Designing a minibinder against a pithovirus 3'-5' exonuclease

The target is a 3'-5' exonuclease from pithoviruses, possibly a single domain of the protein. The binding site spans parts of its helices, strands and loops, including the C-terminal tail.

Target sequence: MQHLVLDDQVDVYYLCDFEEAENAFSQLFASKPNLLGLSTETTVGQEKESLLQLAMDNVVYIYPILNLSSCLPPSLKKILNSPNIIKSGVNIEADALSLNKNYSLNLRGVLDLQKVALAMGYKDTSLLYLVKHWNLPLGNKESVKKHIYKITWHKQLSDKHLEYAARDAYLSLQLAKKMLVRVD

Starting binder, 94 residues: SEEEEKSKKLIKKLEKYAKKNKEIKEQFSEIKKLPGGINFDAHLRALFLKAKVVEGIKLTKEQKNMLKAVLEFFKAYGNPEQKKVIEEIEKILK

Predicted structure:
Amino acid sequence: MQHLVLDDQVDVYYLCDFEEAENAFSQLFASKPNLLGLSTETTVGQEKESLLQLAMDNVVYIYPILNLSSCLPPSLKKILNSPNIIKSGVNIEADALSLNKNYSLNLRGVLDLQKVALAMGYKDTSLLYLVKHWNLPLGNKESVKKHIYKITWHKQLSDKHLEYAARDAYLSLQLAKKMLVRVD
Amino acid sequence: SEEEEKSKKLIKKLEKYAKKNKEIKEQFSEIKKLPGGINFDAHLRALFLKAKVVEGIKLTKEQKNMLKAVLEFFKAYGNPEQKKVIEEIEKILK
Repeated sequence: MQHLVLDDQVDVYYLCDFEEAENAFSQLFASKPNLLGLSTETTVGQEKESLLQLAMDNVVYIYPILNLSSCLPPSLKKILNSPNIIKSGVNIEADALSLNKNYSLNLRGVLDLQKVALAMGYKDTSLLYLVKHWNLPLGNKESVKKHIYKITWHKQLSDKHLEYAARDAYLSLQLAKKMLVRVD
Repeated sequence: SEEEEKSKKLIKKLEKYAKKNKEIKEQFSEIKKLPGGINFDAHLRALFLKAKVVEGIKLTKEQKNMLKAVLEFFKAYGNPEQKKVIEEIEKILK
């Protein structure tokens, strides 16, 4: 299990095997979350997602779904299929369709922040714009993005790349909170 | 947190409407039974904006946009328990 800390506050865990992943996801499912951030990373030129990220308030789990695809954790499947556990992300409906196709999953309870932003009247609904608008921390997102096409997400990853992968899931969670409670 | 403070303000405002209207009071009582978190916050906001409409108060553009955002949240659940609140929101938004 590889570990780092995002913004000195949020633990990031790269789950290295089935047992680590099932233990983490069973604890997450048992905590009865209402809202998670979800993101994926795919190596350029590959069809299947290399990584799946799930974010809570103080933890992000990075699951190497491609490398561990022979036996997906039952607790991960439960989390993804639970309509009462909302998974948020920008353009997450496309991610859900892709994950369902590539890994025989059935994602339910997806909240597409692009749709939320459109409903709120935003013209630019990209994650980067919304994160900047809501003044959320970008970390290394912009610097890593300049070279994102070179990253092989299914191979050995540096802490720098793990931070980037975790960031989108974390930001999706925080953005969803900001956008859904802004009523005067 | 900032989100919690905003919800506390809405609860106080909604209490005033609930004193005036039995339907709002009953719905507020049902919402209070929900566990805290984003689901409670979404229901609170939907009921607050419904209460304004019931009182004949015209919703601002920002309030309508929030109701649209809350609508997307309820649609994400994909279960029948949210059907009534979705229909009520859609009726308000026409």

At the start, binder helix 3 sets Ile38 against target Asn34, Leu35 and Leu180. Helix 4 runs past target Met120, Leu111 and Ile86, while helix 1 lies by target Lys178 and Val181.

Every structure and outcome here is computed by a prediction model, and none is measured in a laboratory. Each step applies binder mutations to the current lead, the best design so far, and is judged against it.

Q: What is the expected effect of p.Glu2Phe + p.Lys6Trp + p.Ile38Ser on binding?

A: It is expected to diminish binding, so the starting design stays. Binder Phe2 and Trp6 rest on the target's tail, but the salt bridge to target Lys178 goes. Binder Ser38 keeps target Leu35 while losing Asn34 and Leu180, suggesting that a small polar side chain covers this greasy patch poorly.

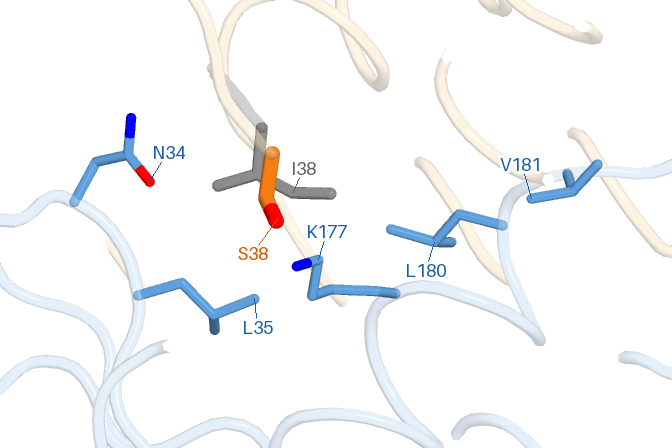
Binder p.Ile38Ser, with the old side chain in gray, the new in orange, and target residues including Asn34, Leu35 and Leu180 in blue. In every panel, a dashed line is a polar contact in that particular model; the text follows the consensus of the predictions, so the two can differ.

Q: Does p.Glu72Val + p.Asn79Leu make this a weaker binder?

A: Not weaker; it is predicted to be stronger, in fact, and both mutations are kept. Binder Glu72 only grazes the target, whereas Val72 sits against target Lys115 and Val116. Binder Leu79 trades a hydrogen bond with target Asn84 for contact with Pro83. Both plausibly bury more nonpolar surface, though their shares cannot be separated.

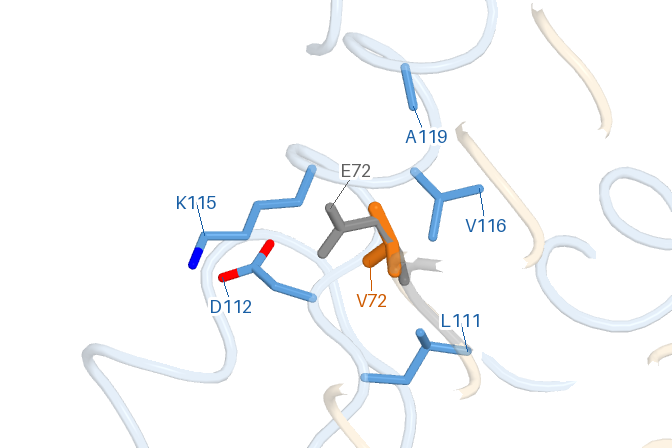
Binder p.Glu72Val beside target Leu111, Lys115 and Val116.

Q: Does p.Lys6Leu + p.Asp41Val + p.Val72Trp favor binding or disfavor it?

A: It strongly disfavors predicted binding and is dropped. The binder cannot be placed reliably, so there are no new contacts to read. Tryptophan may be too bulky where binder Val72 meets target Lys115 and Val116, but any of these mutations could be responsible.

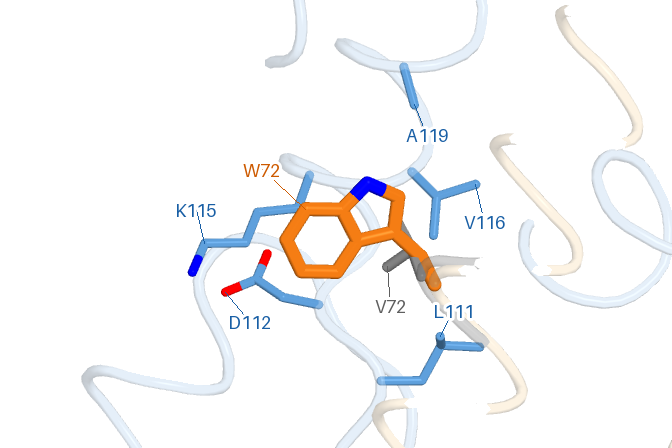
Binder p.Val72Trp with target Lys115, Val116 and Ala119.

Q: Does the p.Asp41Phe variant lose or gain affinity relative to the current lead?

A: It gains a great deal of predicted affinity and becomes the current lead. Binder Asp41 hardly reaches target Val181, while Phe41 lies against both Val181 and Arg182. This lone mutation earns the credit, probably because a broad ring covers valine and the carbon stem of arginine better than a short, charged group can.

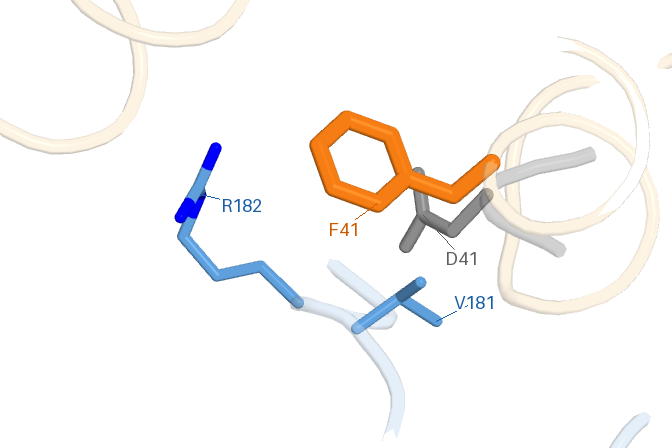
Binder p.Asp41Phe beside target Val181 and Arg182.

Q: How is p.Ile38Phe + p.Ala69Phe expected to affect binding?

A: It is expected to diminish binding sharply, and neither mutation is kept. Binder Phe38 exchanges target Val181 for Lys177, and binder Phe69 leaves target Met120 for Val116, Met179 and Leu180. The added bulk seems to displace neighbors: binder Phe41 loses the target's tail, and binder Phe73 loses target Leu180.

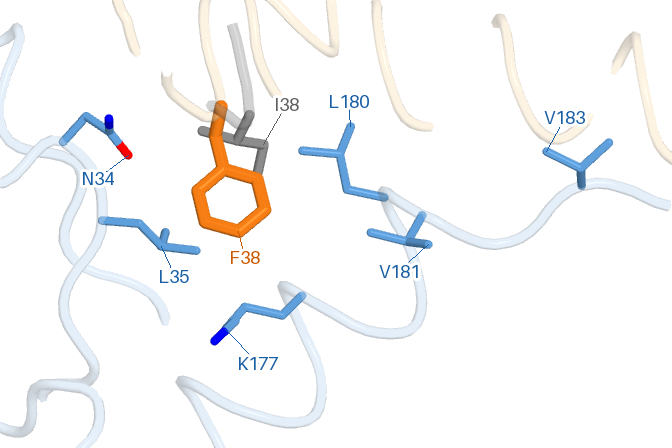
Binder p.Ile38Phe among target Leu35, Lys177 and Leu180.

Q: Is the binder weaker with p.Asn65Ser + p.Tyr77Glu?

A: Yes, it is predicted to be much weaker, so the current lead stands. Binder Ser65 still touches target Met120 but lacks asparagine's hydrogen bond to its backbone. Binder Glu77 loses target Asn84 and puts a charge in place of a ring against nonpolar Ile86. Either could be costly.

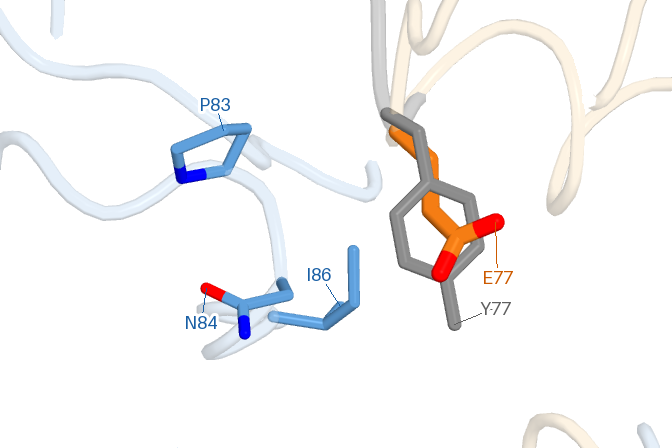
Binder p.Tyr77Glu near target Pro83, Asn84 and Ile86.

Q: Is binding favored or disfavored by p.Ser7Asp + p.Leu79Lys?

A: Heavily disfavored in the model, and the pair is discarded. Binder Lys79 gives up leucine's contact with target Pro83 and only brushes Asn84. Binder position 7 has no lasting target contact before or after, although aspartate could unsettle its helix.

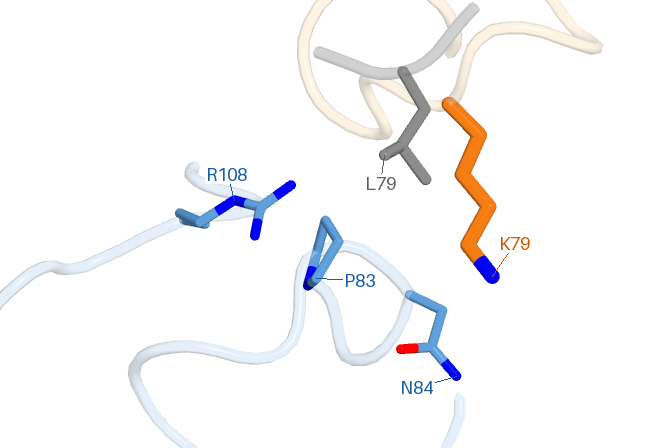
Binder p.Leu79Lys with target Pro83, Asn84 and Arg108.

Q: Is affinity lost or gained with p.Val72Ile + p.Tyr77Arg?

A: Predicted affinity is lost, so neither is adopted. Binder Ile72 still meets target Lys115 and Val116, and binder Arg77 still meets target Asn84 and Ile86. Binder Phe41 slips off target Arg182, but the contacts do little to explain the result.

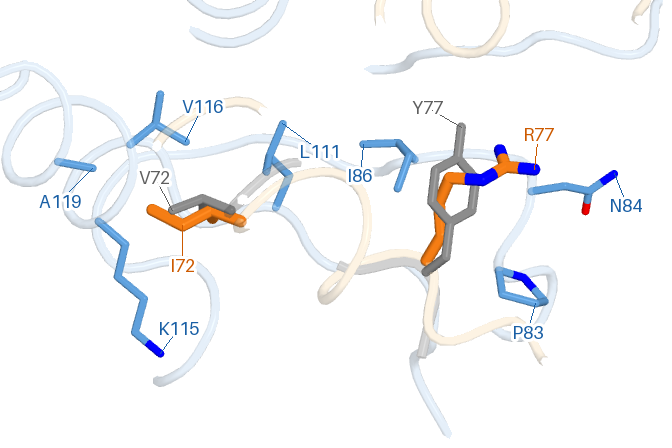
Binder p.Val72Ile + p.Tyr77Arg with target Asn84, Ile86, Lys115 and Val116.

Q: What effect on binding is expected from p.Ala42Leu + p.Val70Trp?

A: Essentially none is expected, and the current lead stays. Both binder positions begin with little or no target contact. Leu42 now touches target Leu180, and binder Trp70 hydrogen-bonds to that residue's backbone, while binder Phe41 loses target Arg182. Added contacts need not yield a net benefit.

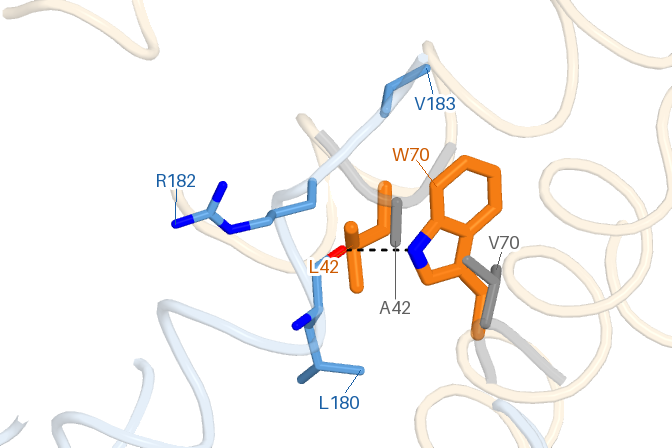
Binder p.Ala42Leu + p.Val70Trp near target Leu180, Arg182 and Val183.

Q: Would p.Ile38Val + p.Ala69Leu weaken the binder?

A: Yes, it is predicted to be far weaker and is set aside. No dependable bound arrangement emerges, so contacts cannot say why. Binder Ala69 lies against target Met120, and the setbacks involving leucine and phenylalanine suggest limited room there, though both also alter binder position 38.

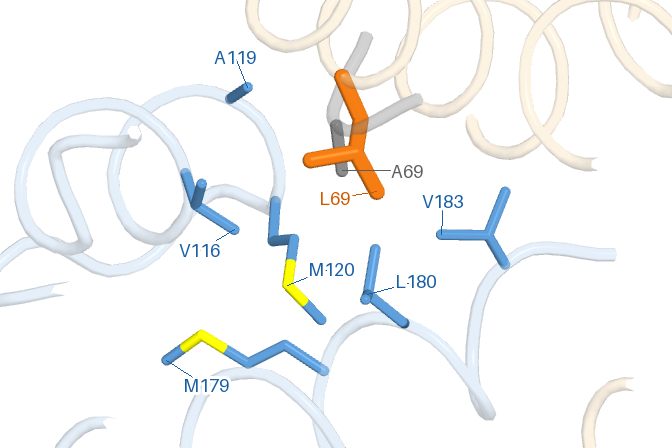
Binder p.Ala69Leu with target Val116, Met120, Met179 and Leu180.

Q: Does p.Glu3Val + p.Lys6Tyr + p.Ile38Thr work for binding or against it?

A: Strongly against it, by prediction, and nothing carries forward. Binder Val3 reaches target Val181, and binder Tyr6 hydrogen-bonds to target Val183 and Asp184. However, binder Thr38 abandons target Leu35, Leu180 and Val181 for a hydrogen bond to Asn34, and binder Phe41 loses the tail. The new bonds apparently cannot replace that nonpolar contact.

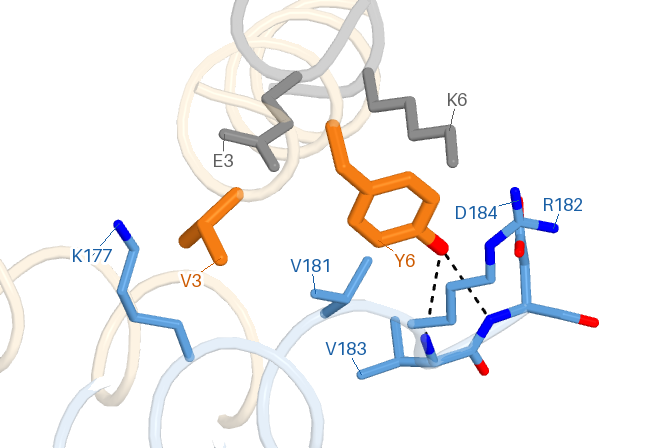
Binder p.Glu3Val + p.Lys6Tyr near target Val181 to Asp184, with the old binder laid onto the new pose.

Q: Does p.Ile38Leu + p.Val70Tyr + p.Leu79Ile lose or gain affinity against the current lead?

A: It gains predicted affinity, and all three mutations go forward. Where valine scarcely reaches, binder Tyr70 leans on target Leu180 and hydrogen-bonds to its backbone, a dual role suited to a ring bearing a hydroxyl. Binder Leu38 retains only target Leu180, and binder Ile79 keeps target Pro83. The gain belongs to the set.

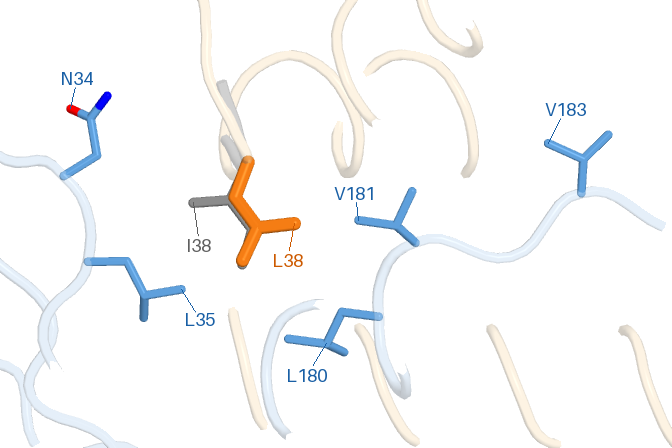
Binder p.Ile38Leu beside target Leu35, Leu180 and Val181.

Q: What is the expected effect of p.Leu38Ile alone?

A: It is expected to diminish binding, so Leu38 stays. Binder Ile38 regains target Leu35 and Val181 and makes a backbone hydrogen bond to Asn34, while binder Glu2 loses target Val181. Leucine is preferred in this background despite touching less, which the contacts do not readily explain.

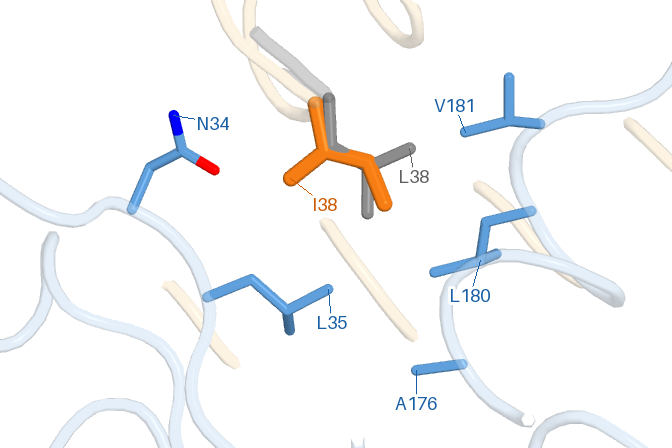
Binder p.Leu38Ile with target Asn34, Leu35, Leu180 and Val181.

Q: Does p.Glu3Arg + p.Phe41Val make for a weaker binder?

A: Yes, weaker as modelled, and the current lead holds. Binder Arg3 loses glutamate's contact with target Val181, which binder Val41 only skims. Binder Lys6 also lets go of the tail. Valine is probably too short to replace the ring, though Arg3 may share the cost.

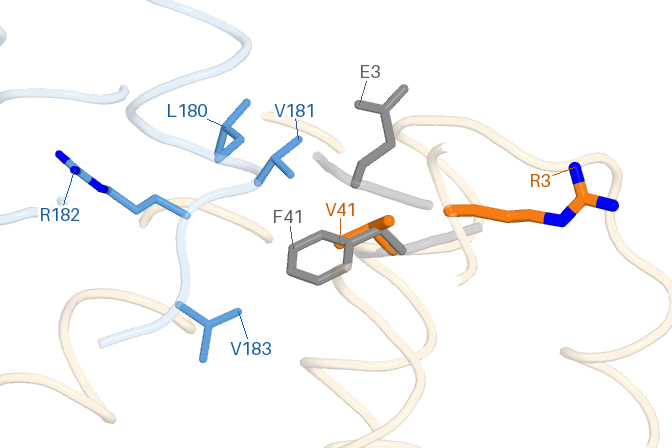
Binder p.Glu3Arg + p.Phe41Val near target Val181, Arg182 and Val183.

Q: Does p.Lys6Trp + p.Leu38Phe favor binding or disfavor it?

A: It greatly disfavors computed binding and is not retained. Binder Trp6 touches target Val183 but lacks lysine's hydrogen bond to the Val181 backbone. Binder Phe38 reaches target Leu35, Lys177 and Val181 while leaving Leu180, again hinting that a ring fits awkwardly here.

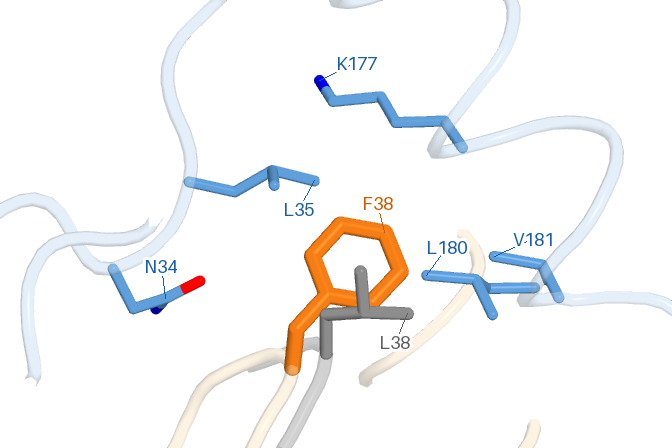
Binder p.Leu38Phe among target Leu35, Lys177, Leu180 and Val181.

Q: Does the p.Leu38Ile + p.Phe48Glu variant lose or gain affinity?

A: It gains predicted affinity and becomes the current lead. Binder Ile38 again spans target Leu35, Leu180 and Val181, but since that mutation alone is unfavorable, the credit points to Glu48. Its effect seems indirect: it replaces a phenylalanine with no steady target contact and lies near target Asp184, whose like charge should repel it. Binder Lys52 now forms a salt bridge with that aspartate, and binder Leu10 and Phe41 pick up target Val183 and Arg182, respectively, so the tail may settle better.

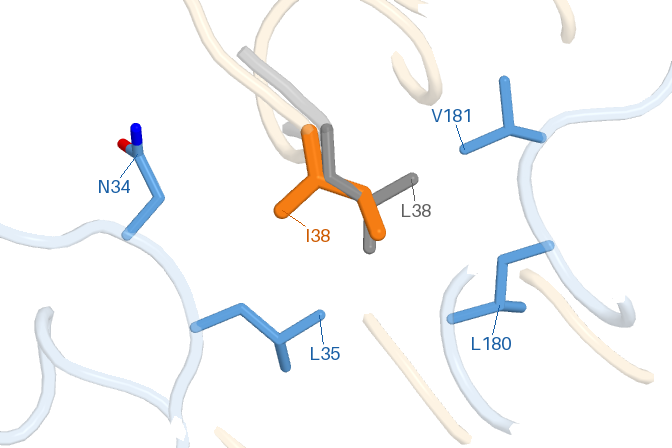
Binder p.Leu38Ile beside target Leu35, Leu180 and Val181.

Q: What is p.Met66Lys + p.Phe73Ile expected to do to binding?

A: It is expected to diminish binding greatly, so both are dropped. Binder Met66 nestles among target Met120, Leu180 and Arg182, whereas lysine turns toward Val183 and Asp184. Binder Phe73 bridges target Leu111 and Leu180, whereas isoleucine barely reaches Leu111. Together they probably leave the site's nonpolar center poorly covered.

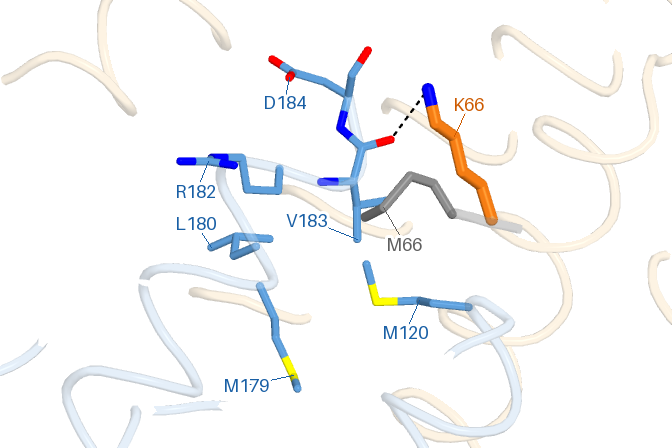
Binder p.Met66Lys with target Met120, Leu180, Val183 and Asp184.

Q: Is this a weaker binder with p.Gln63Tyr + p.Val72Trp?

A: Yes, much weaker by prediction, and the current lead is unchanged. Binder Tyr63 loses glutamine's hydrogen bond to target Asp184. Binder Trp72 spreads onto target Leu111 and Ala119, but binder Lys68, Phe73 and Ala76 all lose contacts, as though the large ring props helix 4 away.

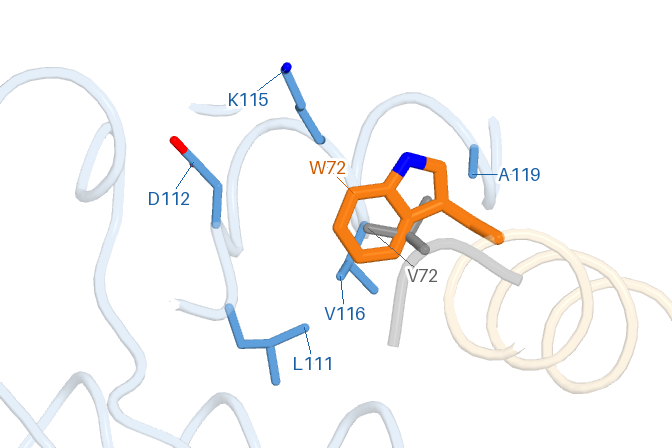
Binder p.Val72Trp beside target Leu111, Lys115, Val116 and Ala119.

Q: Which design ranks best overall?

A: The one carrying p.Asp41Phe + p.Phe48Glu + p.Val70Tyr + p.Glu72Val + p.Asn79Ile. It is predicted to bind far better than the start, and its interface is modelled with confidence.

Final binder: SEEEEKSKKLIKKLEKYAKKNKEIKEQFSEIKKLPGGINFFAHLRALELKAKVVEGIKLTKEQKNMLKAYLVFFKAYGIPEQKKVIEEIEKILK

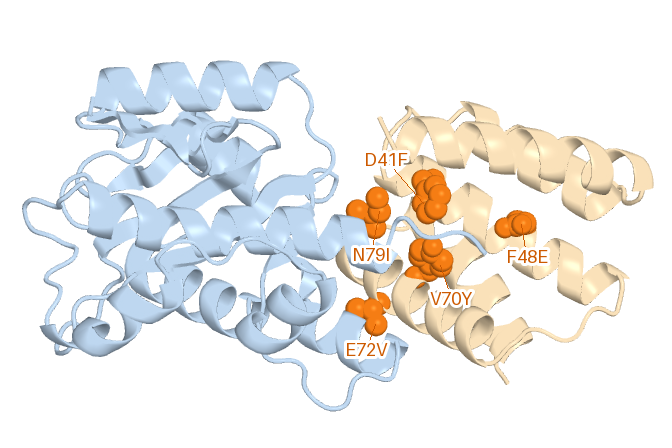
The whole final complex, with the target in pale blue, the binder in pale orange and side chains that differ from the start as orange spheres.

Q: What does this target want from a binder?

A: The predictions favor a fitted nonpolar core around target Leu180, supplied by binder Met66, Phe73, isoleucine or leucine at 38, and Tyr70 with its backbone-directed hydrogen bond. The clearest single gain is a ring at binder position 41, over target Val181. Nearby, they favor compact binder residues: Ala69 against target Met120, Val72 against target Val116, and leucine or isoleucine at 79 against target Pro83. Binder Tyr77 covers target Ile86.

Around that core, they favor polar links from binder Lys6, Arg45, Lys52, Glu62 and Gln63 to the target's tail, and from binder Asn65 to target Met120, with glutamate preferred over phenylalanine at binder position 48.

The warnings are less certain, because they come from combined mutations. In the binder, the predictions lean against polar or aromatic residues at 38, bulk at 69 or 72, a smaller side chain at 41 or 73, and charge at 66, 77 or 79. Above all, they disfavor contacts gained at the rim at the expense of the nonpolar core.